# Side-chain swaps in a nanobody against an ESX-1 secretion-associated protein

Our target was an ESX-1 secretion-associated protein from Mycobacteriaceae, or possibly one domain of it. The site was a largely helical surface formed by two stretches of its chain.

Here is the target: MFVALYSGHPGDQAEKGVSMSVTHLGGFATACQEAVRAVLHAITAQGDERRGHLSDAKAAVDMALRDAHSGEEWYLAQHLRQGIKDVETRLRDAS

And here is the starting binder, a 124-residue nanobody: QVQLVESGGGLVQPGGSLRLSCVASGFSVSGVTGSAVGWFRQAPGKEREGLSLIFTDPSGDTSYSDSVKGRFTISRDNAKNTVYLQMNSLKPEDTAVYYCVAVLFSRGRLEMYWGQGTQVTVSS

Residues are numbered sequentially along each chain, not by an antibody scheme. Every structure and every effect on binding was computed, and none was measured. At each step, swaps were made in the best design so far, which we'll call the working design.

## D61E

We began in CDR2, where the binder's Asp61 formed a salt bridge with the target's Arg37. Modeling suggested that, upon D61E, the binder gained affinity for the target.

Glu61 kept the salt bridge and added a hydrogen bond to the target's His41. The extra methylene probably let the same charge reach both partners. This became the working design.

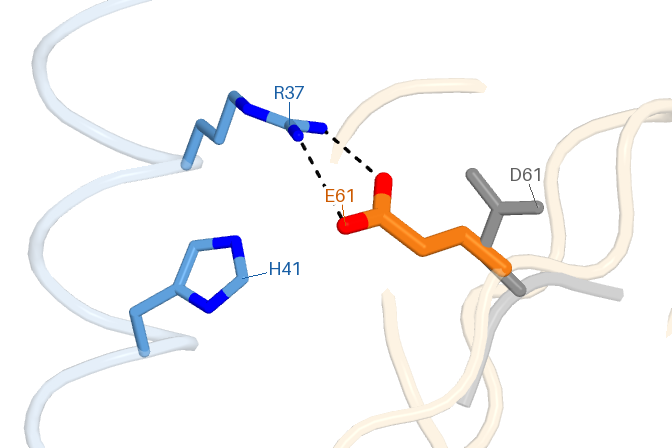
D61E near the target's Arg37 and His41, with the old side chain in gray, the new one in orange and target residues in blue. Dashes in these pictures mark polar contacts in a single prediction; the description keeps to bonds found in a majority of the models.

## V37M

The binder's own Val37, in CDR1, had no lasting contact with the target. What V37M did, basically, was leave predicted binding about as it was.

Methionine didn't engage the target either, which may be why it mattered so little. Valine stayed.

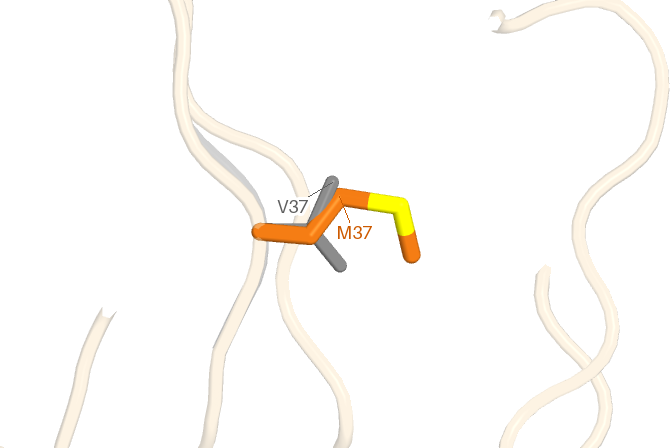
V37M, with the old binder laid onto the new pose and no target residue close enough to draw.

## E61W

Next, tryptophan replaced the binder's Glu61, the partner of the target's Arg37 and His41. Against the target, the E61W variant was predicted to perform worse than the working design.

Trp61 rested against His41, but the salt bridge and hydrogen bond were gone, the pose shifted, and the binder's Phe55 lost its own contact with His41. An aromatic ring was apparently a poor substitute for the charge, and glutamate stayed.

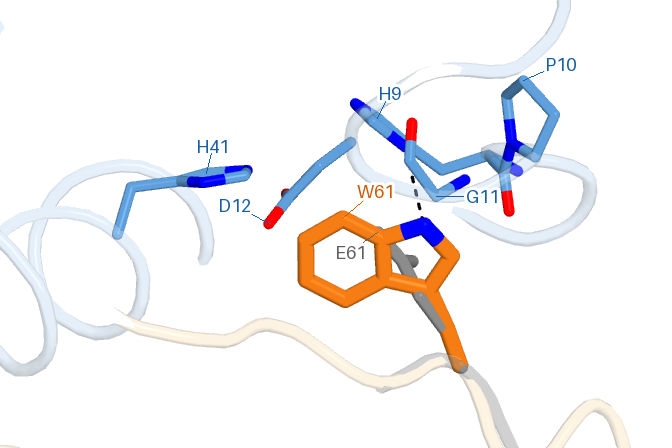
E61W, with the old binder laid onto the new pose, near the target's His9, Pro10, Gly11, Asp12 and His41.

## A36E

In CDR1, the binder's Ala36 sat against the target's Leu40. Carrying A36E, the binder formed a modeled interaction far weaker than that of the working design.

No reliable pose emerged, so we can't read off new contacts. A longer, charged side chain presumably fitted badly against leucine. The swap was dropped.

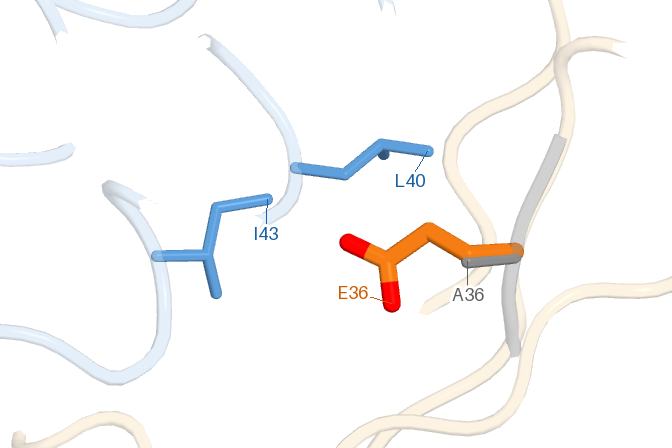
A36E, laid onto the earlier design's pose, with the target's Leu40 and Ile43.

## R109N + E111R

This step changed two CDR3 residues: Arg109, which grazed the target's His79, and Glu111, which had no steady partner on the target. Modeling suggested that, upon R109N + E111R, the binder gained affinity.

Asn109 hydrogen-bonded to His79, Arg111 made no steady contact, and the binder's Leu110 picked up the target's Ile84. The short amide may have suited His79 better, but neither swap was tried alone, so we can't divide the credit. Both were carried forward.

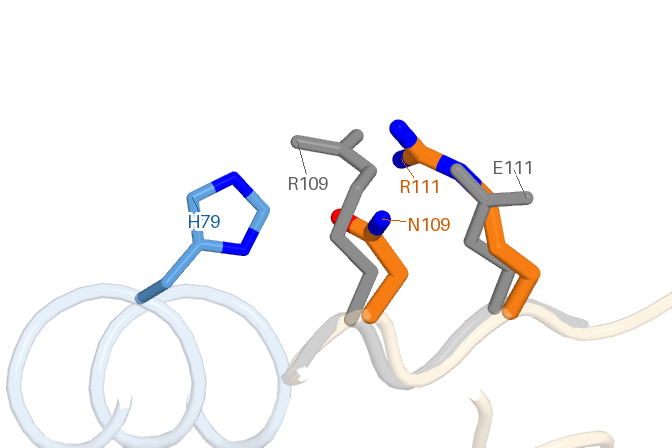
R109N + E111R, with the target's His79.

## V103R + M112E

Also in CDR3, Val103 lay against the target's Leu40 and Ile43, and Met112 against its Val87 and Arg90. What V103R + M112E did was sharply reduce predicted binding.

The binder could not be placed with confidence. Burying charges against largely hydrophobic partners was the likely problem, though either swap could have been responsible. Neither was kept.

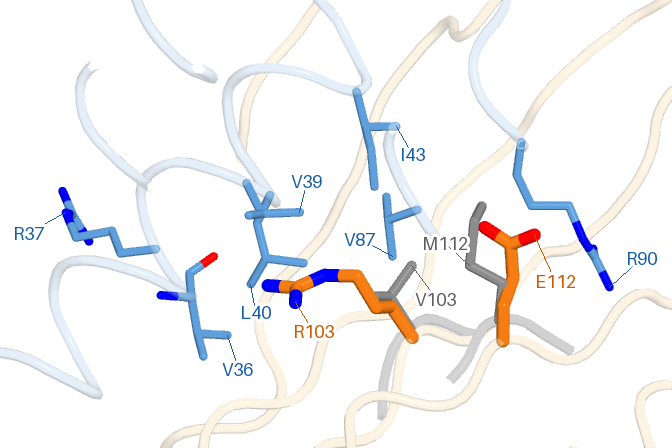
V103R + M112E, laid onto the earlier design's pose, with target residues including Leu40, Ile43, Val87 and Arg90.

## F105I + N109Y

The binder's Phe105, in CDR3, touched the target's Val36 and Leu80, while its Asn109 hydrogen-bonded to the target's His79. The F105I + N109Y variant was predicted to perform worse than the working design.

Ile105 kept Val36 and reached the target's Phe2, but lost Leu80. Tyr109 both bonded to His79 and leaned on it, while the binder's Leu110 lost the target's Ile84. Thinner hydrophobic packing may explain the result, without singling out either swap. The pair was set aside.

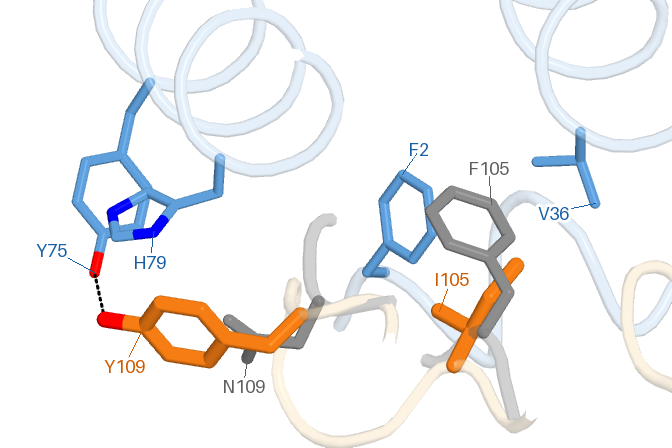
F105I + N109Y, with the old binder laid onto the new pose, near the target's Phe2, Val36, Tyr75 and His79.

## E61W, alongside Asn109 and Arg111

Tryptophan was tried again in the updated binder, where Glu61 still paired with the target's Arg37 and His41. Carrying E61W, the binder formed a far weaker predicted interaction than the working design did.

This time Trp61 found no steady partner, and the binder's Phe55 again lost His41. Both attempts pointed to the value of a carboxylate here, and Glu61 remained.

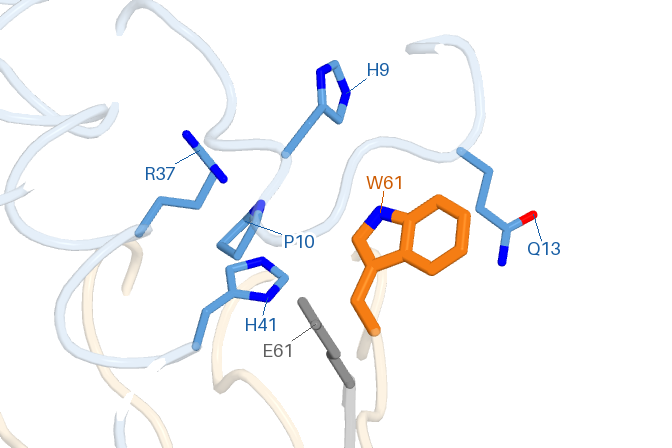
E61W, with the target's His9, Pro10, Gln13, Arg37 and His41.

## S35T

Back in CDR1, Ser35 only brushed the target's Leu40. Modeling suggested that, upon S35T, the binder lost affinity.

Thr35 brushed Leu40 just as lightly, so the contacts don't explain this one. Serine stayed.

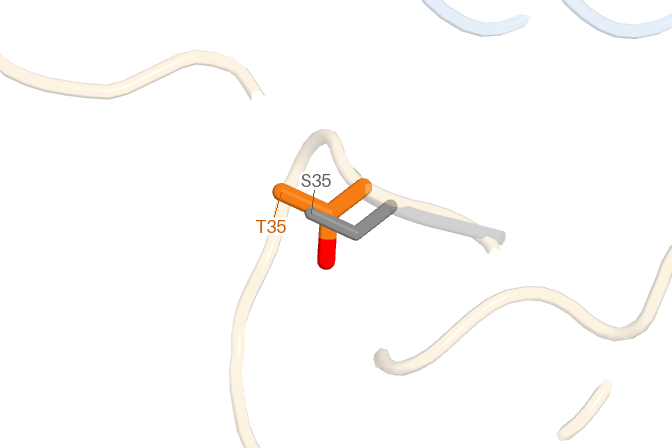
S35T, with no target residue close enough to draw.

## V103F + L110E

The binder's Val103 touched the target's Leu40 and Ile43, and its CDR3 neighbor Leu110 nestled among the target's Val39, Gly83, Ile84 and Val87. What V103F + L110E did, basically, was cut predicted binding by a large margin.

Phe103 kept valine's partners, but Glu110 made no steady contact. The pose shifted, bringing the binder's Phe105 onto Val39 and Gly83. A carboxylate probably suited that nonpolar patch poorly, although this step alone couldn't separate the swaps. Both were dropped.

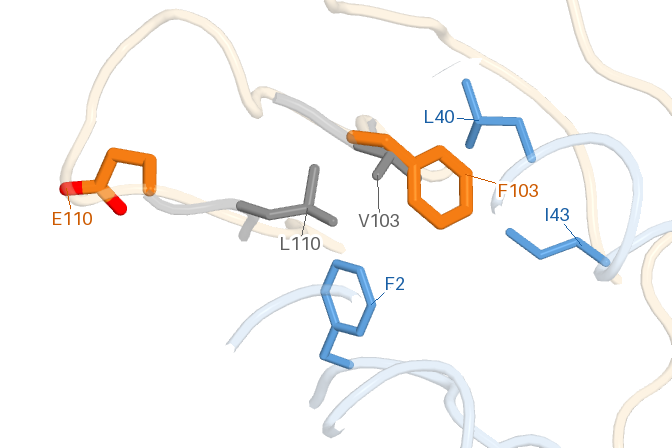
V103F + L110E, with the old binder laid onto the new pose, near the target's Phe2, Leu40 and Ile43.

## V103F

Then the binder's Val103, against the target's Leu40 and Ile43, was changed by itself. In the modeling, the V103F variant performed worse than the working design.

Phe103 still touched both, and the binder's Asp57 gained a salt bridge with the target's Arg37. But the binder's Ala36 came off Leu40, and its Leu110 off the target's Val39 and Gly83, as though the ring had wedged the surfaces apart. The loss was smaller than with the pair, suggesting that L110E had done harm of its own. Valine stayed.

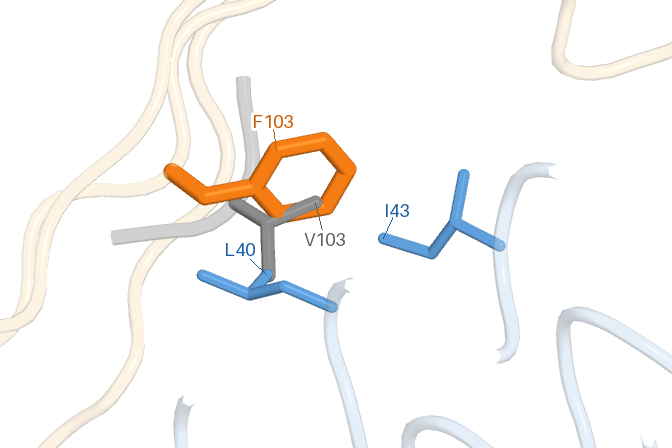
V103F, with the target's Leu40 and Ile43.

## A36F

Here phenylalanine replaced the binder's Ala36, which rested on the target's Leu40. Carrying A36F, the binder formed a computed interaction far weaker than that of the working design.

There was no trustworthy pose to inspect. Phenylalanine is uncharged, yet it fared much as glutamate had, so size looked like the shared problem. Alanine was retained.

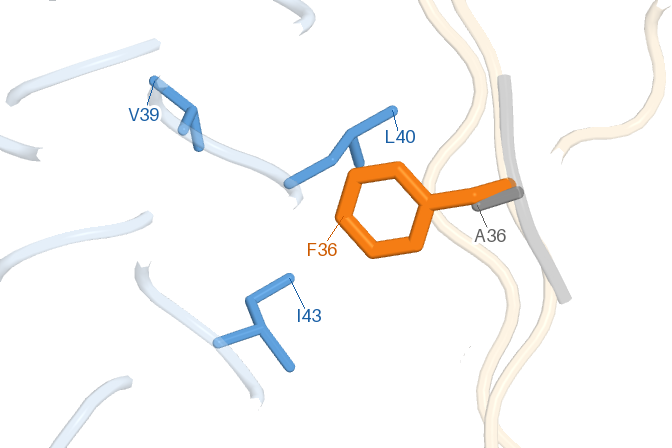
A36F, laid onto the earlier design's pose, with the target's Val39, Leu40 and Ile43.

## F105Y

This swap added a hydroxyl to the binder's Phe105, which lay against the target's Val36 and Leu80. Modeling suggested that, upon F105Y, the binder gained affinity.

Tyr105 kept both partners. Retaining the ring probably preserved the packing, but no new hydrogen bond appeared, and the contacts leave the gain unexplained. The swap joined the working design.

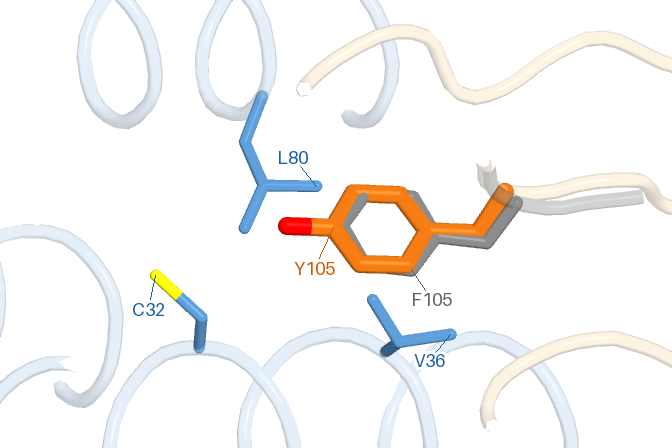
F105Y, with the target's Cys32, Val36 and Leu80.

## G108K

In CDR3, Gly108 made a backbone-to-backbone hydrogen bond with the target's Leu80. What G108K did was reduce predicted binding.

Lys108 lay against the target's Leu76, and the backbone bond was gone. Glycine, having no side chain, may have allowed the close approach or loop shape that the bond needed. It stayed.

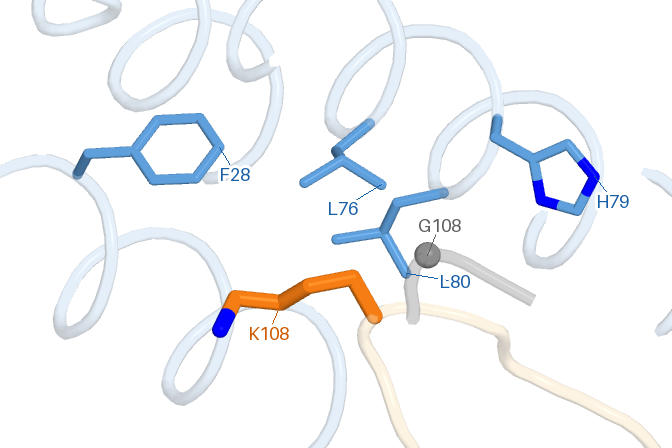
G108K, with the target's Phe28, Leu76, His79 and Leu80.

## L53Y + G108P

The binder's Leu53, in CDR2, touched the target's Leu40 and Ile43, while its Gly108 held that bond to the target's Leu80. Against the target, the L53Y + G108P variant was predicted to perform far worse than the working design.

Tyr53 kept both partners, reached the target's Thr44 and hydrogen-bonded to its His41, which the binder's Phe55 lost. Pro108 touched the target's Leu76 and His79, and the binder's Arg107 also met Leu76, but the backbone bond disappeared. So you can add contacts and still lose ground. Proline, rigid and without an amide hydrogen, was a plausible cause, as was crowding by tyrosine. Neither was kept.

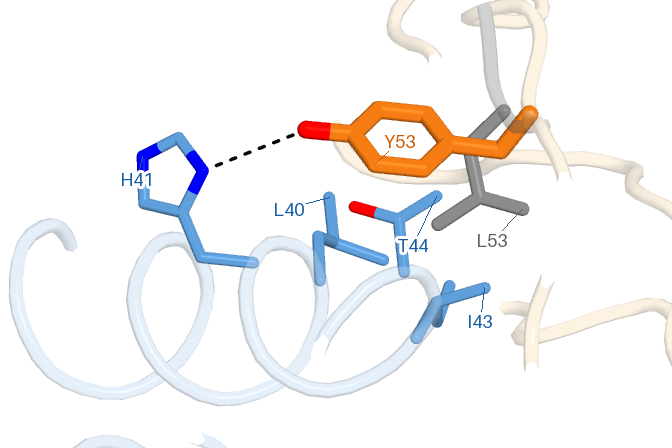
L53Y, with the target's Leu40, His41, Ile43 and Thr44.

## A36L

The binder's Ala36, still against the target's Leu40, now became leucine. Carrying A36L, the binder formed a far weaker modeled interaction than the working design did.

Again no dependable pose emerged. Acidic, aromatic and aliphatic replacements had all fared alike, most simply explained by a lack of room. Alanine stayed.

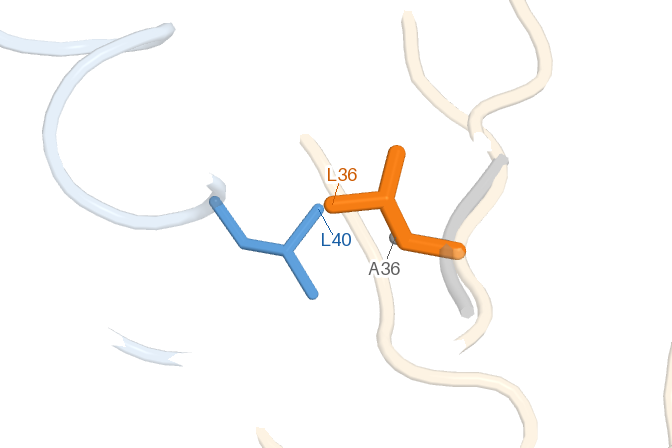
A36L, laid onto the earlier design's pose, with the target's Leu40.

## G34D

Nearby in CDR1, Gly34 made only glancing contact with the target's Val36 and Leu40. Modeling suggested that, upon G34D, the binder roughly retained its affinity.

Asp34 settled against Val36, and the binder's Arg48 no longer sat near the like-charged Arg90 of the target. Position 34 may have been exposed enough to tolerate a charge. The working design was unchanged.

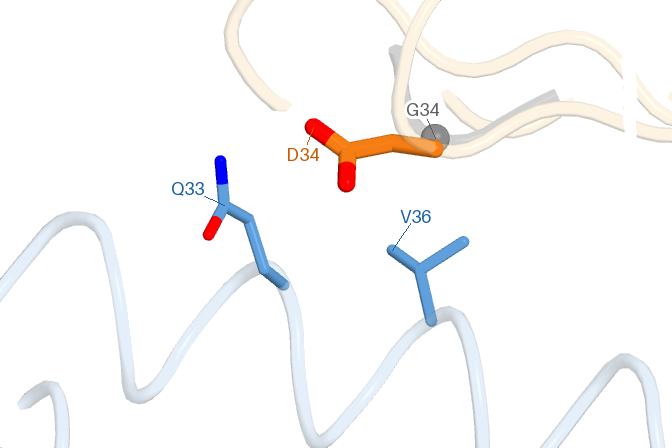
G34D, with the target's Gln33 and Val36.

## V103I

This swap added one carbon to the binder's Val103, which touched the target's Leu40 and Ile43. What V103I did, basically, was leave predicted binding about where it was.

Ile103 kept Leu40 but not Ile43. A modestly larger branched side chain seemed to fit where a ring had not. With no clear gain, valine stayed.

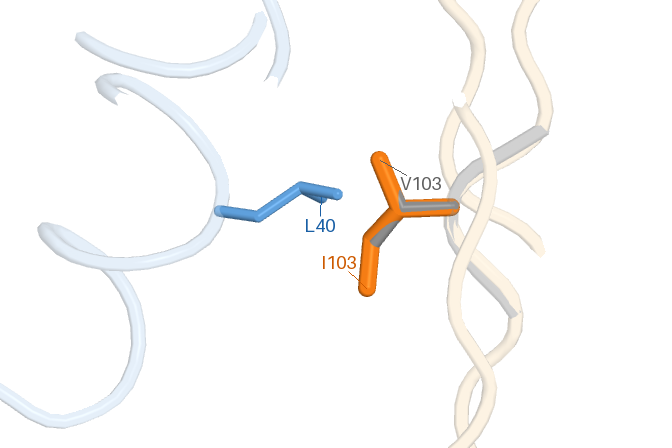
V103I, with the old binder laid onto the new pose, near the target's Leu40.

## D61E + F105Y + R109N + E111R

The best design overall carried these four swaps, and it was predicted to bind far better than the start.

Here is its sequence: QVQLVESGGGLVQPGGSLRLSCVASGFSVSGVTGSAVGWFRQAPGKEREGLSLIFTDPSGETSYSDSVKGRFTISRDNAKNTVYLQMNSLKPEDTAVYYCVAVLYSRGNLRMYWGQGTQVTVSS

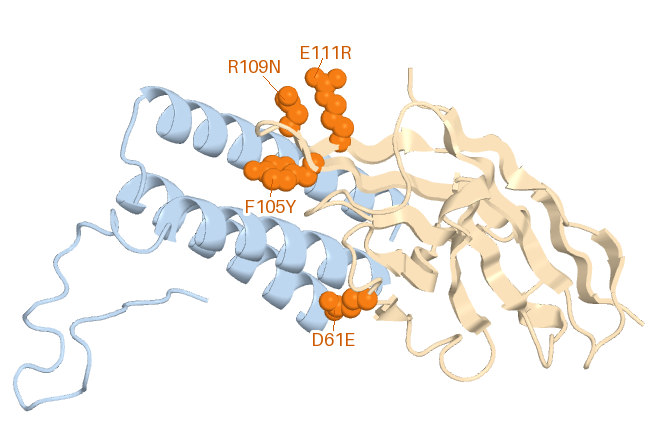
The whole final complex, with the target in pale blue, the binder in pale orange and the side chains that differ from the start as orange spheres.

So what did this target want from a binder? The predictions favored closely fitted hydrophobic packing. The target's Leu40 and Ile43 were covered by the binder's Ala36, Phe40, Leu53, Phe55 and Val103, with a tiny side chain preferred at 36 and valine or isoleucine at 103. Elsewhere in CDR3, the favored residues were tyrosine at 105, glycine at 108 for the backbone bond, and leucine at 110, with Met112 lying against the target's Val87 and Arg90.

Around that core, the predictions favored glutamate at binder position 61, facing the target's Arg37, while the binder's Ser63 hydrogen-bonded to the target's Thr44. The binder's Asn109 and Arg111 were supported only as a pair. The hydrogen bonds to the target's His41 and His79 weren't evident in the final model, so don't lean too hard on them.

And the predictions argued against enlarging the binder's Ala36, against threonine at 35, tryptophan at 61 or phenylalanine at 103, against replacing Gly108, and against putting charge into the hydrophobic contacts of CDR3.